Designing a minibinder against a bacterial nucleotidyltransferase family protein

The target is a nucleotidyltransferase family protein from a Gammaproteobacteria bacterium, possibly a single domain of it.

Target sequence: MLGGKRTDSLRGTALILAAGASVRFGSDKKDIPFANKTLLQHTVELYCTVFRKVLVVVRAPINKKVTSFPENVETVIATDARHGLSQSLRAGIVHAQKDPWIVVGLMDMPYVNVRTLENLAARMESTTAAIVRLRFKEQYGNPVGFKQECYSQLCELTGDQGARTLFHTGKFRVETLEVDDRGILIDIDTPEQLNEYRSSDS

Starting 74-residue binder: MMTIEELKSEENVEFMKQYIKAYPKERKAAGKPIDLEELLELIKDVLEEEFPDFEPSPESDEYLLKLMKKFINQ

Modelled complex:
Amino acid sequence: MLGGKRTDSLRGTALILAAGASVRFGSDKKDIPFANKTLLQHTVELYCTVFRKVLVVVRAPINKKVTSFPENVETVIATDARHGLSQSLRAGIVHAQKDPWIVVGLMDMPYVNVRTLENLAARMESTTAAIVRLRFKEQYGNPVGFKQECYSQLCELTGDQGARTLFHTGKFRVETLEVDDRGILIDIDTPEQLNEYRSSDS
Amino acid sequence: MMTIEELKSEENVEFMKQYIKAYPKERKAAGKPIDLEELLELIKDVLEEEFPDFEPSPESDEYLLKLMKKFINQ
């Protein structure tokens, strides 16, 4: 099921942040098994069903013998990622700086619906707002859309500042997109949570 | 990958090459100069994270510096 147009109708890029601190006890969070794949592979493939271009920001080169991605995926190595989330975001934006908009997603949020991604991408094409946030009932979630005018401010963040720092500065108009998708609130922090959601999928 | 010979494998050289080539682009984007001492420490950190049997030594440092000089401007 490919929900969106793959060529000229969508001009933006999905940017998936996967360079955060990882657990070293024999498994990186990005390598946690998810169905027949890893958590990283599952989340990336989800975004690939909608976006013609997907950037995945990682801390180290990916072993292509173990991990494969669809052809529309490019990996970006953030050599400075240990200094915080802001550095991962900058690395990704540098590779998308000519795109009119980006959607920033998180590797550990695999349950966002394809329809939500389609609706967000369509809104980014039509909106005059600089930022589009997703809301399920009364809670804001991920991913978030950013127009090109935000990129310089996003690149100026430091430390563990996230993209959400821009929401309340008053510099950028923020639009809310209401979605019927609790997946925008669900992140996987432990293997236990993954097993819980895996059971509900069967 | 615990020895110099293991570091020299085609797979491990490709790993380090990709990391080394990414560094100057990130420094330029951050408005900061290239710092070879910093890059050496970053490479050792990522090798320790990805390869638990790797332990830095004067010999591995010298080899990594040679790789850095070879690949950093490619």
């Amino acid at each position: 099921m490919l929900g969106g147009k793959r060529t000229d109708s969508l001009r933006g890029t999905a940017l998936i942040l996967a360079a955060g601190a990882s657990v070293r006890f024999g498994s990186d969070k990005k390598d946690i098994p998810f169905a027949n794949k890893t958590l990283l592979q599952h989340t990336v493939e989800l975004y690939c069903t909608v976006f013609r271009k997907v950037l995945v920001v990682v801390r180290a080169p990916i072993n292509k013998k173990v991990t494969s991605f669809p052809e529309n995926v490019e990996t970006v190595i953030a050599t400075d990622a240990r200094h915080g989330l802001s550095q991962s975001l900058r690395a990704g934006i540098v590779h998308a700086q000519k795109d009119p908009w980006i959607v920033v997603g998180l590797m550990d949020m695999p349950y966002v619906n394809v329809r939500t991604l389609e609706n967000l991408a369509a809104r980014m094409e039509s909106t005059t707002a600089a930022i589009v946030r997703l809301r399920f009932k009364e809670q804001y979630g991920n991913p978030v859309g950013f127009k090109q005018e935000c990129y310089s401010q996003l690149c100026e963040l430091t430390g563990d500042q996230g993209a959400r720092t821009l929401f309340h500065t008053g510099k950028f108009r923020v639009e809310t997109l209401e979605v019927d998708d609790r997946g925008i609130l669900i992140d996987i922090d432990t293997p236990e949570q993954l097993n819980e959601y895996r059971s509900s999928d069967s | 990958m615990m020895t110099i010979e293991e570091l020299k494998s085609e797979e491990n050289v490709e790993f380090m090459k990709q990391y080394i080539k990414a560094y100057p682009k990130e420094r330029k984007a951050a408005g900061k100069p290239i710092d070879l001492e910093e890059l050496l420490e970053l490479i050792k950190d990522v090798l320790e994270e990805e390869f638990p049997d790797f332990e830095p030594s004067p010999e591995s440092d010298e080899y990594l510096l040679k790789l850095m000089k070879k690949f950093i401007n490619q």

The binder rests on the target through its second and third helices. On helix 2, F15, Q18, Y19, A22 and Y23 cover a patch formed by the target's A60, P61, I77 and T79, while E26 hydrogen-bonds along the target's backbone from A78 to D80. On helix 3, D45 and E49 form salt bridges with the target's R82 and R59.

All structures and binding changes here come from a computer model assessing predicted interfaces, with nothing measured. Mutations are always in the binder, and each variant is built on and compared with the running best.

1. What happens with E49K and E50K together? The variant ranks far worse, and the model cannot place it reliably. On helix 3, E49 paired with the target's R59, while E50 lay against A60 near the acidic D28. Lysines beside an arginine plausibly bring repulsion, though neither mutation can be blamed alone.

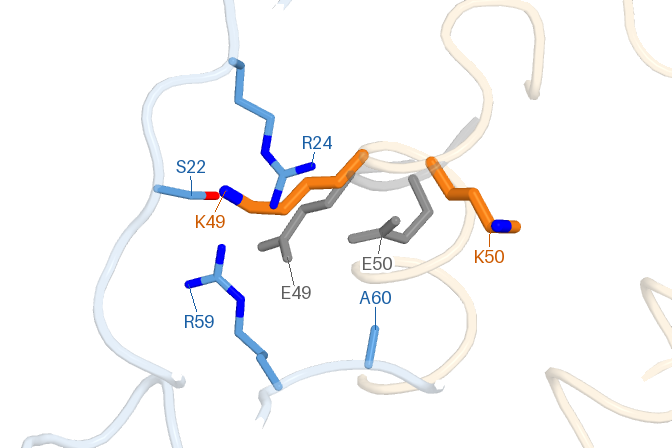
E49K and E50K overlaid on the earlier pose near the target's R59 and A60, with old side chains gray, new ones orange and target residues blue. Here and below, any dashes link polar atoms that lie close in one sampled model; the text follows the consensus of the predictions, so the two can differ.

2. What does F15Y do? It is predicted to destabilize the complex. The phenylalanine touches the target's A60 and P61, whereas tyrosine keeps only P61. The added hydroxyl may fit poorly against this nonpolar stretch of loop.

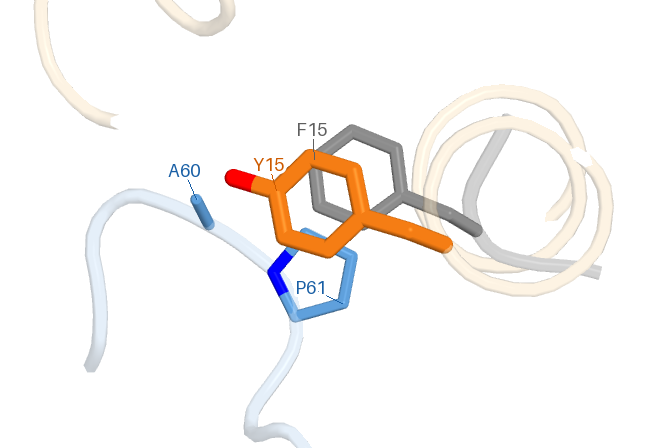
F15Y beside the target's A60 and P61.

3. How does E49Y fare? It ranks about the same, so the starting design stays. Tyrosine gives up the salt bridge but lies against the target's A21, S22 and R59 and hydrogen-bonds to S22. Elsewhere, the binder's E26 loses its hydrogen bonds to the target's T79, so gains and losses may cancel.

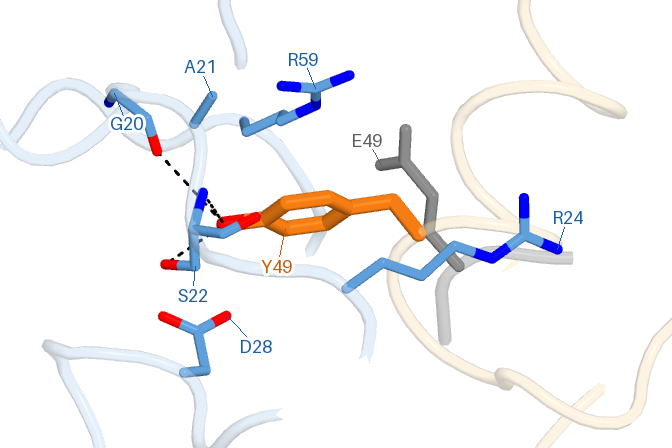
E49Y with the target's A21, S22 and R59.

4. What about A30S with E49Q? The ranking hardly moves, and neither is kept. Serine, on helix 2, meets the target's R90 more fully than alanine did, and glutamine rests against R59 without a salt bridge. Position 49 again seems to tolerate a neutral side chain.

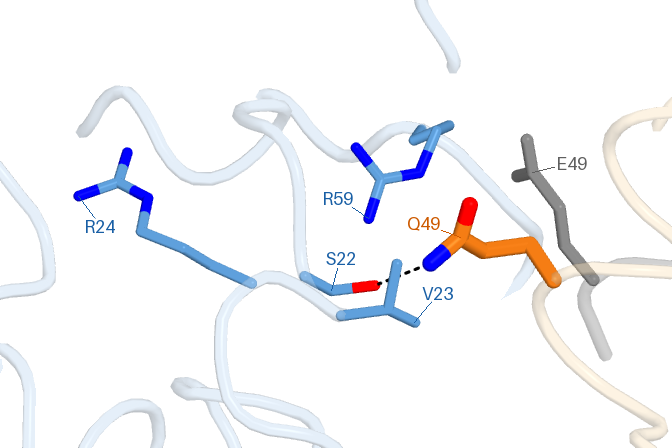
E49Q near the target's S22 and R59.

5. What comes of pairing Y19F with E38Y? The variant ranks better and becomes the running best. F19 still covers the target's P61, I77 and T79, losing only the hydrogen bond to T79's backbone. On helix 3, E38 sat near the like-charged D80 of the target, whereas Y38 touches and hydrogen-bonds to both D80 and H83. Trading repulsion for polar contacts is a plausible gain, but the mutations are not tested separately.

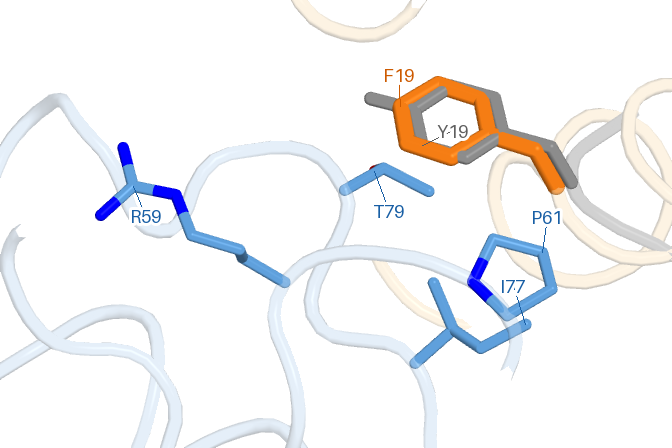
Y19F among the target's P61, I77 and T79.

6. Where does E26I lead? It is predicted to destabilize the complex greatly, leaving no trustworthy binding position. The glutamate hydrogen-bonded to the target's T79 and to the backbone of A78 and T79. Isoleucine is branched and nonpolar, and may leave backbone groups there covered without a partner.

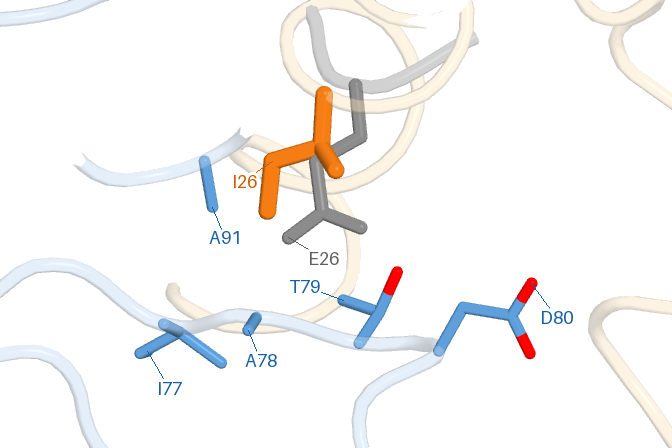
E26I overlaid on the earlier pose by the target's A78, T79 and D80.

7. How does K25F compare? Predicted stability is essentially unchanged, and the mutation is set aside. Lysine and phenylalanine both lean from helix 2 onto the target's V94 and H95, so the ring seems to add little beyond what lysine's hydrocarbon stem provides.

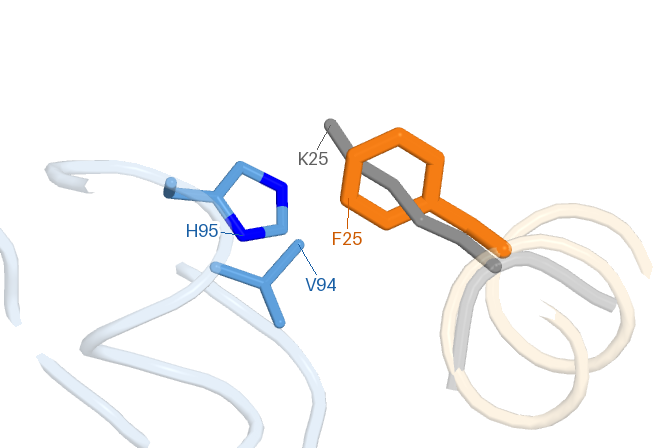
K25F beside the target's V94 and H95.

8. And what of E26N? This mutation is predicted to stabilize the complex and joins the running best. Asparagine exchanges the glutamate's contacts with the target's A78, T79 and A91 for a hydrogen bond to the backbone of I77, on a strand. A shorter contact list does not itself explain the gain, but a small neutral amide may satisfy the backbone without the cost of burying a charge.

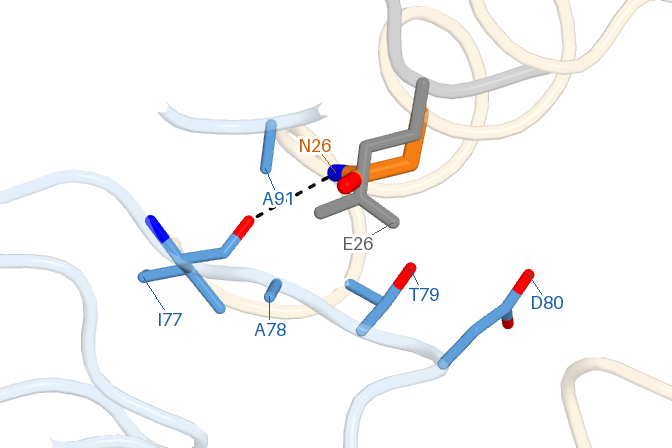
E26N near the target's I77, A78 and T79.

9. What follows from Q18R, R27N, A30K and E50D at once? The variant ranks far worse, with an uncertain placement. Previously, Q18 touched the target's P61, R27 paired with D80, A30 met R90 and E50 lay on A60. Losing the salt bridge or bringing lysine up to R90 could each hurt, but the causes cannot be separated.

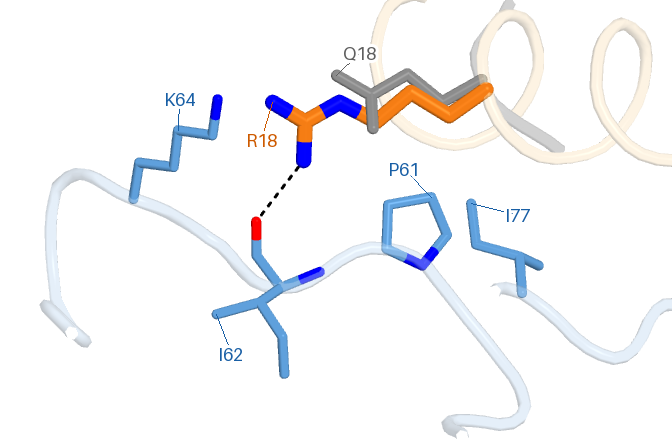
Q18R near the target's P61 and I77.

10. How do A22G and L42H turn out? A large destabilization is predicted, and no dependable pose emerges. A22 contacted the target's I77, and L42, on helix 3, contacted T79. Glycine removes a methyl group and tends to loosen helices, while histidine puts a polar ring in place of a hydrophobic chain. Either could be responsible.

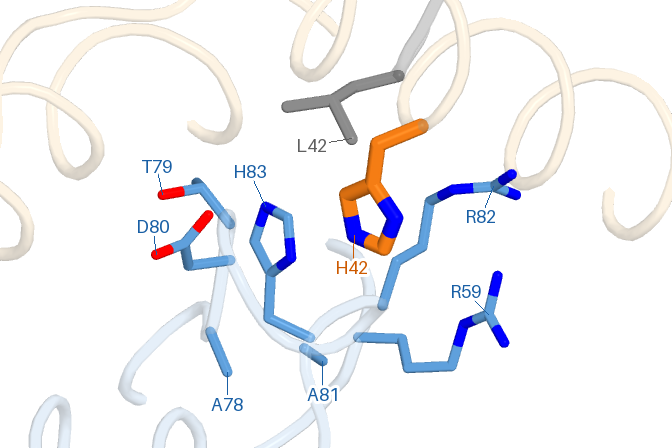
L42H near the target's T79, D80 and R82.

11. What is the effect of Y23R? It ranks far worse. Like tyrosine, arginine lies against the target's T79, and it even adds a hydrogen bond there and a salt bridge to D80. However, the binder's A29 and A30 lose the target's R90, and its K32 comes near that like charge. The aromatic ring may help seat helix 2 in a way the new polar bonds cannot.

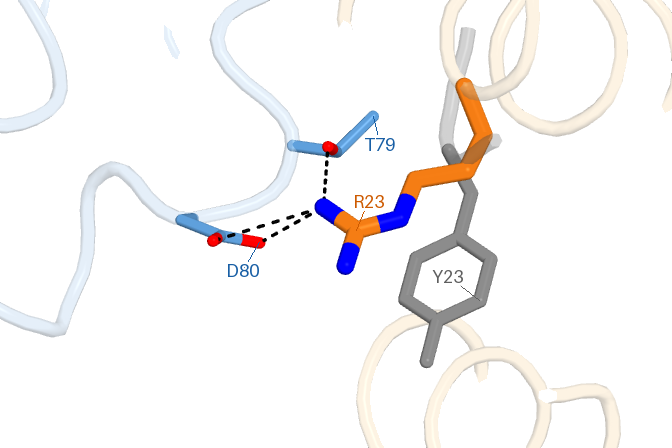
Y23R with the target's T79 and D80.

12. What do A29L, A30V, L42I and E50S do together? They rank worse. Position 29 moves from the target's R90 to V94, V30 stays on R90, and I42 adds R82 to its contact with T79. S50 sheds the charge near the target's D28 but only grazes A60. That looser contact may matter, as may the poorer helix formation of valine and isoleucine.

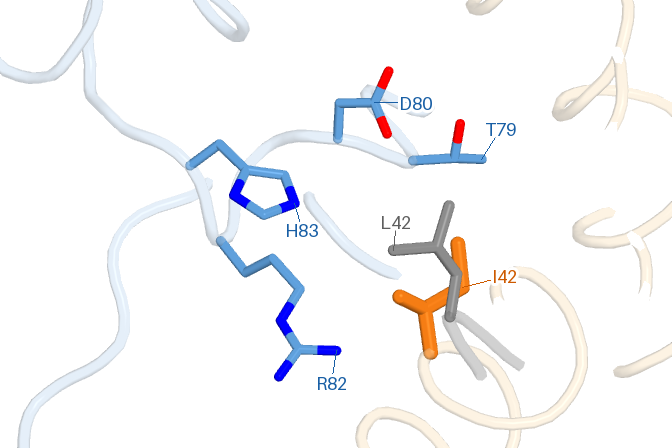
L42I near the target's T79 and R82.

13. What about combining Y23F, K25F, E49D and M68F? The set is predicted to stabilize the complex, and all of it enters the running best. F23 keeps the ring on the target's T79. D49 keeps the salt bridge to R59 but drops the one E49 had by now formed with R82. F25 leaves the target's H95, and position 68, on helix 4, has no lasting target contact before or after. These contacts do not explain the gain or single out a mutation.

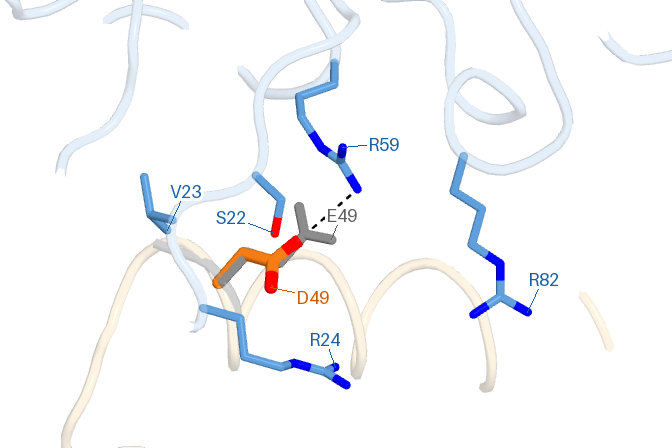
E49D near the target's R59 and R82.

14. What happens with V46A? The variant ranks worse. Valine, on helix 3, only brushes the target's R59 and A60, yet alanine loses even that, and the binder's F19 slips off the target's I77. Valine may therefore support the neighbouring interface residues.

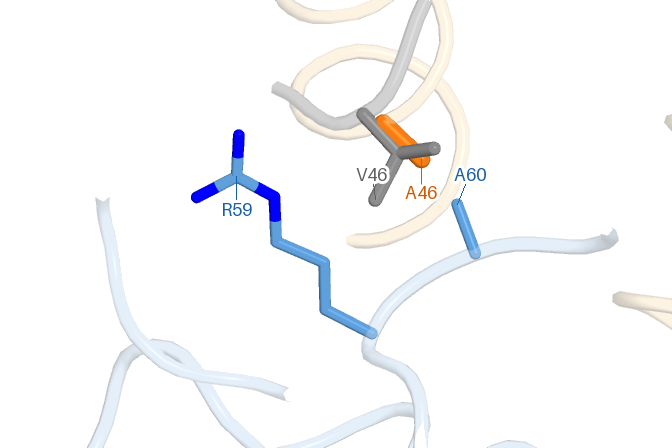
V46A near the target's R59 and A60.

15. How do D49H and E50S fare? Together they are predicted to destabilize the complex. Histidine hydrogen-bonds to the target's D28 and touches R59, but the salt bridge is gone, and serine again hardly reaches A60. Since earlier neutral residues at 49 were tolerated and both E50S variants rank worse, suspicion falls on the serine, without proof.

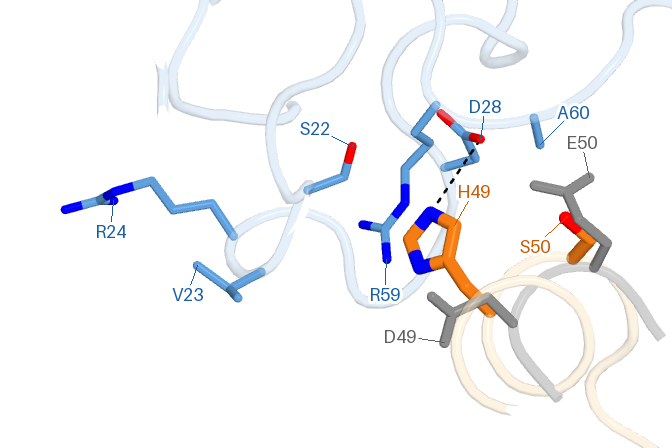
D49H and E50S among the target's D28, R59 and A60.

16. What results from E41D with L42W? The variant ranks far worse and cannot be positioned with confidence. In the running best, both helix 3 residues lie against the target's R82, with E41 forming a salt bridge. Aspartate may be too short to reach, and tryptophan too bulky to fit.

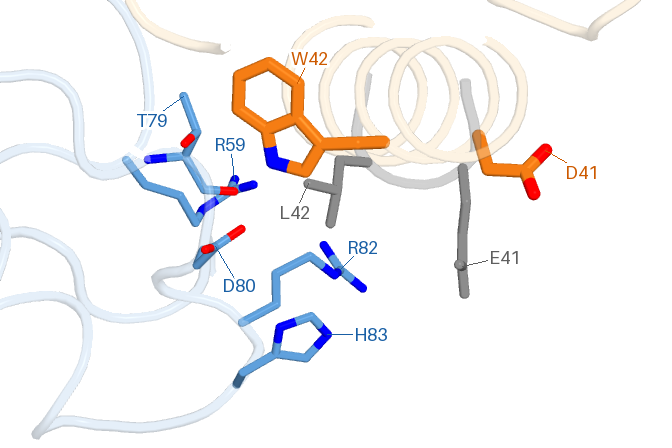
E41D and L42W near the target's T79 and R82.

The best design overall is variant 13, carrying Y19F, Y23F, K25F, E26N, E38Y, E49D and M68F. It ranks far better than the start, with a confidently predicted interface.

Final sequence: MMTIEELKSEENVEFMKQFIKAFPFNRKAAGKPIDLEYLLELIKDVLEDEFPDFEPSPESDEYLLKLFKKFINQ

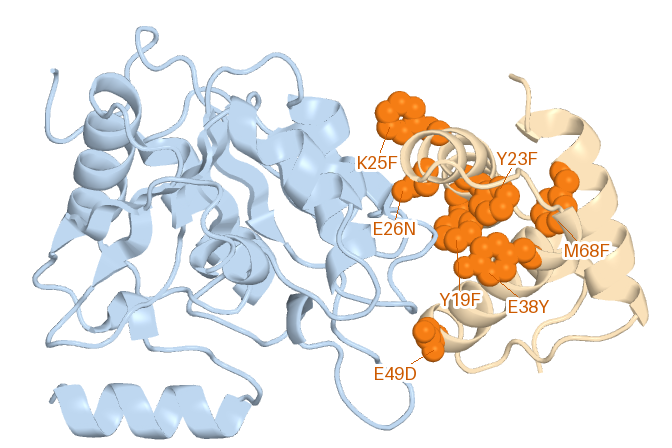
The final complex, with the target pale blue, the binder pale orange and side chains that differ from the start as orange spheres.

So what does this target want? The predictions favor a nonpolar face on helix 2, with the binder's F15, F19, A22 and F23 covering the target's A60, P61, I77 and T79. At position 26 they favor a small polar side chain that can bond to the target's backbone. Around this centre, the best design sets R27 against the target's D80, Y38 against H83 and small alanines at 29 and 30 against R90. Helix 3 offers acids to the target's arginines, E41 and D45 to R82 and D49 to R59, although position 49 also accepts neutral residues. Valine is preferred to alanine at 46.

The predictions argue against tyrosine at 15, arginine at 23 and isoleucine at 26. On the weaker evidence of combined mutations, they also discourage lysines at 49 and 50, glycine at 22, and replacing L42 or E50, even though E50 sits near a like charge.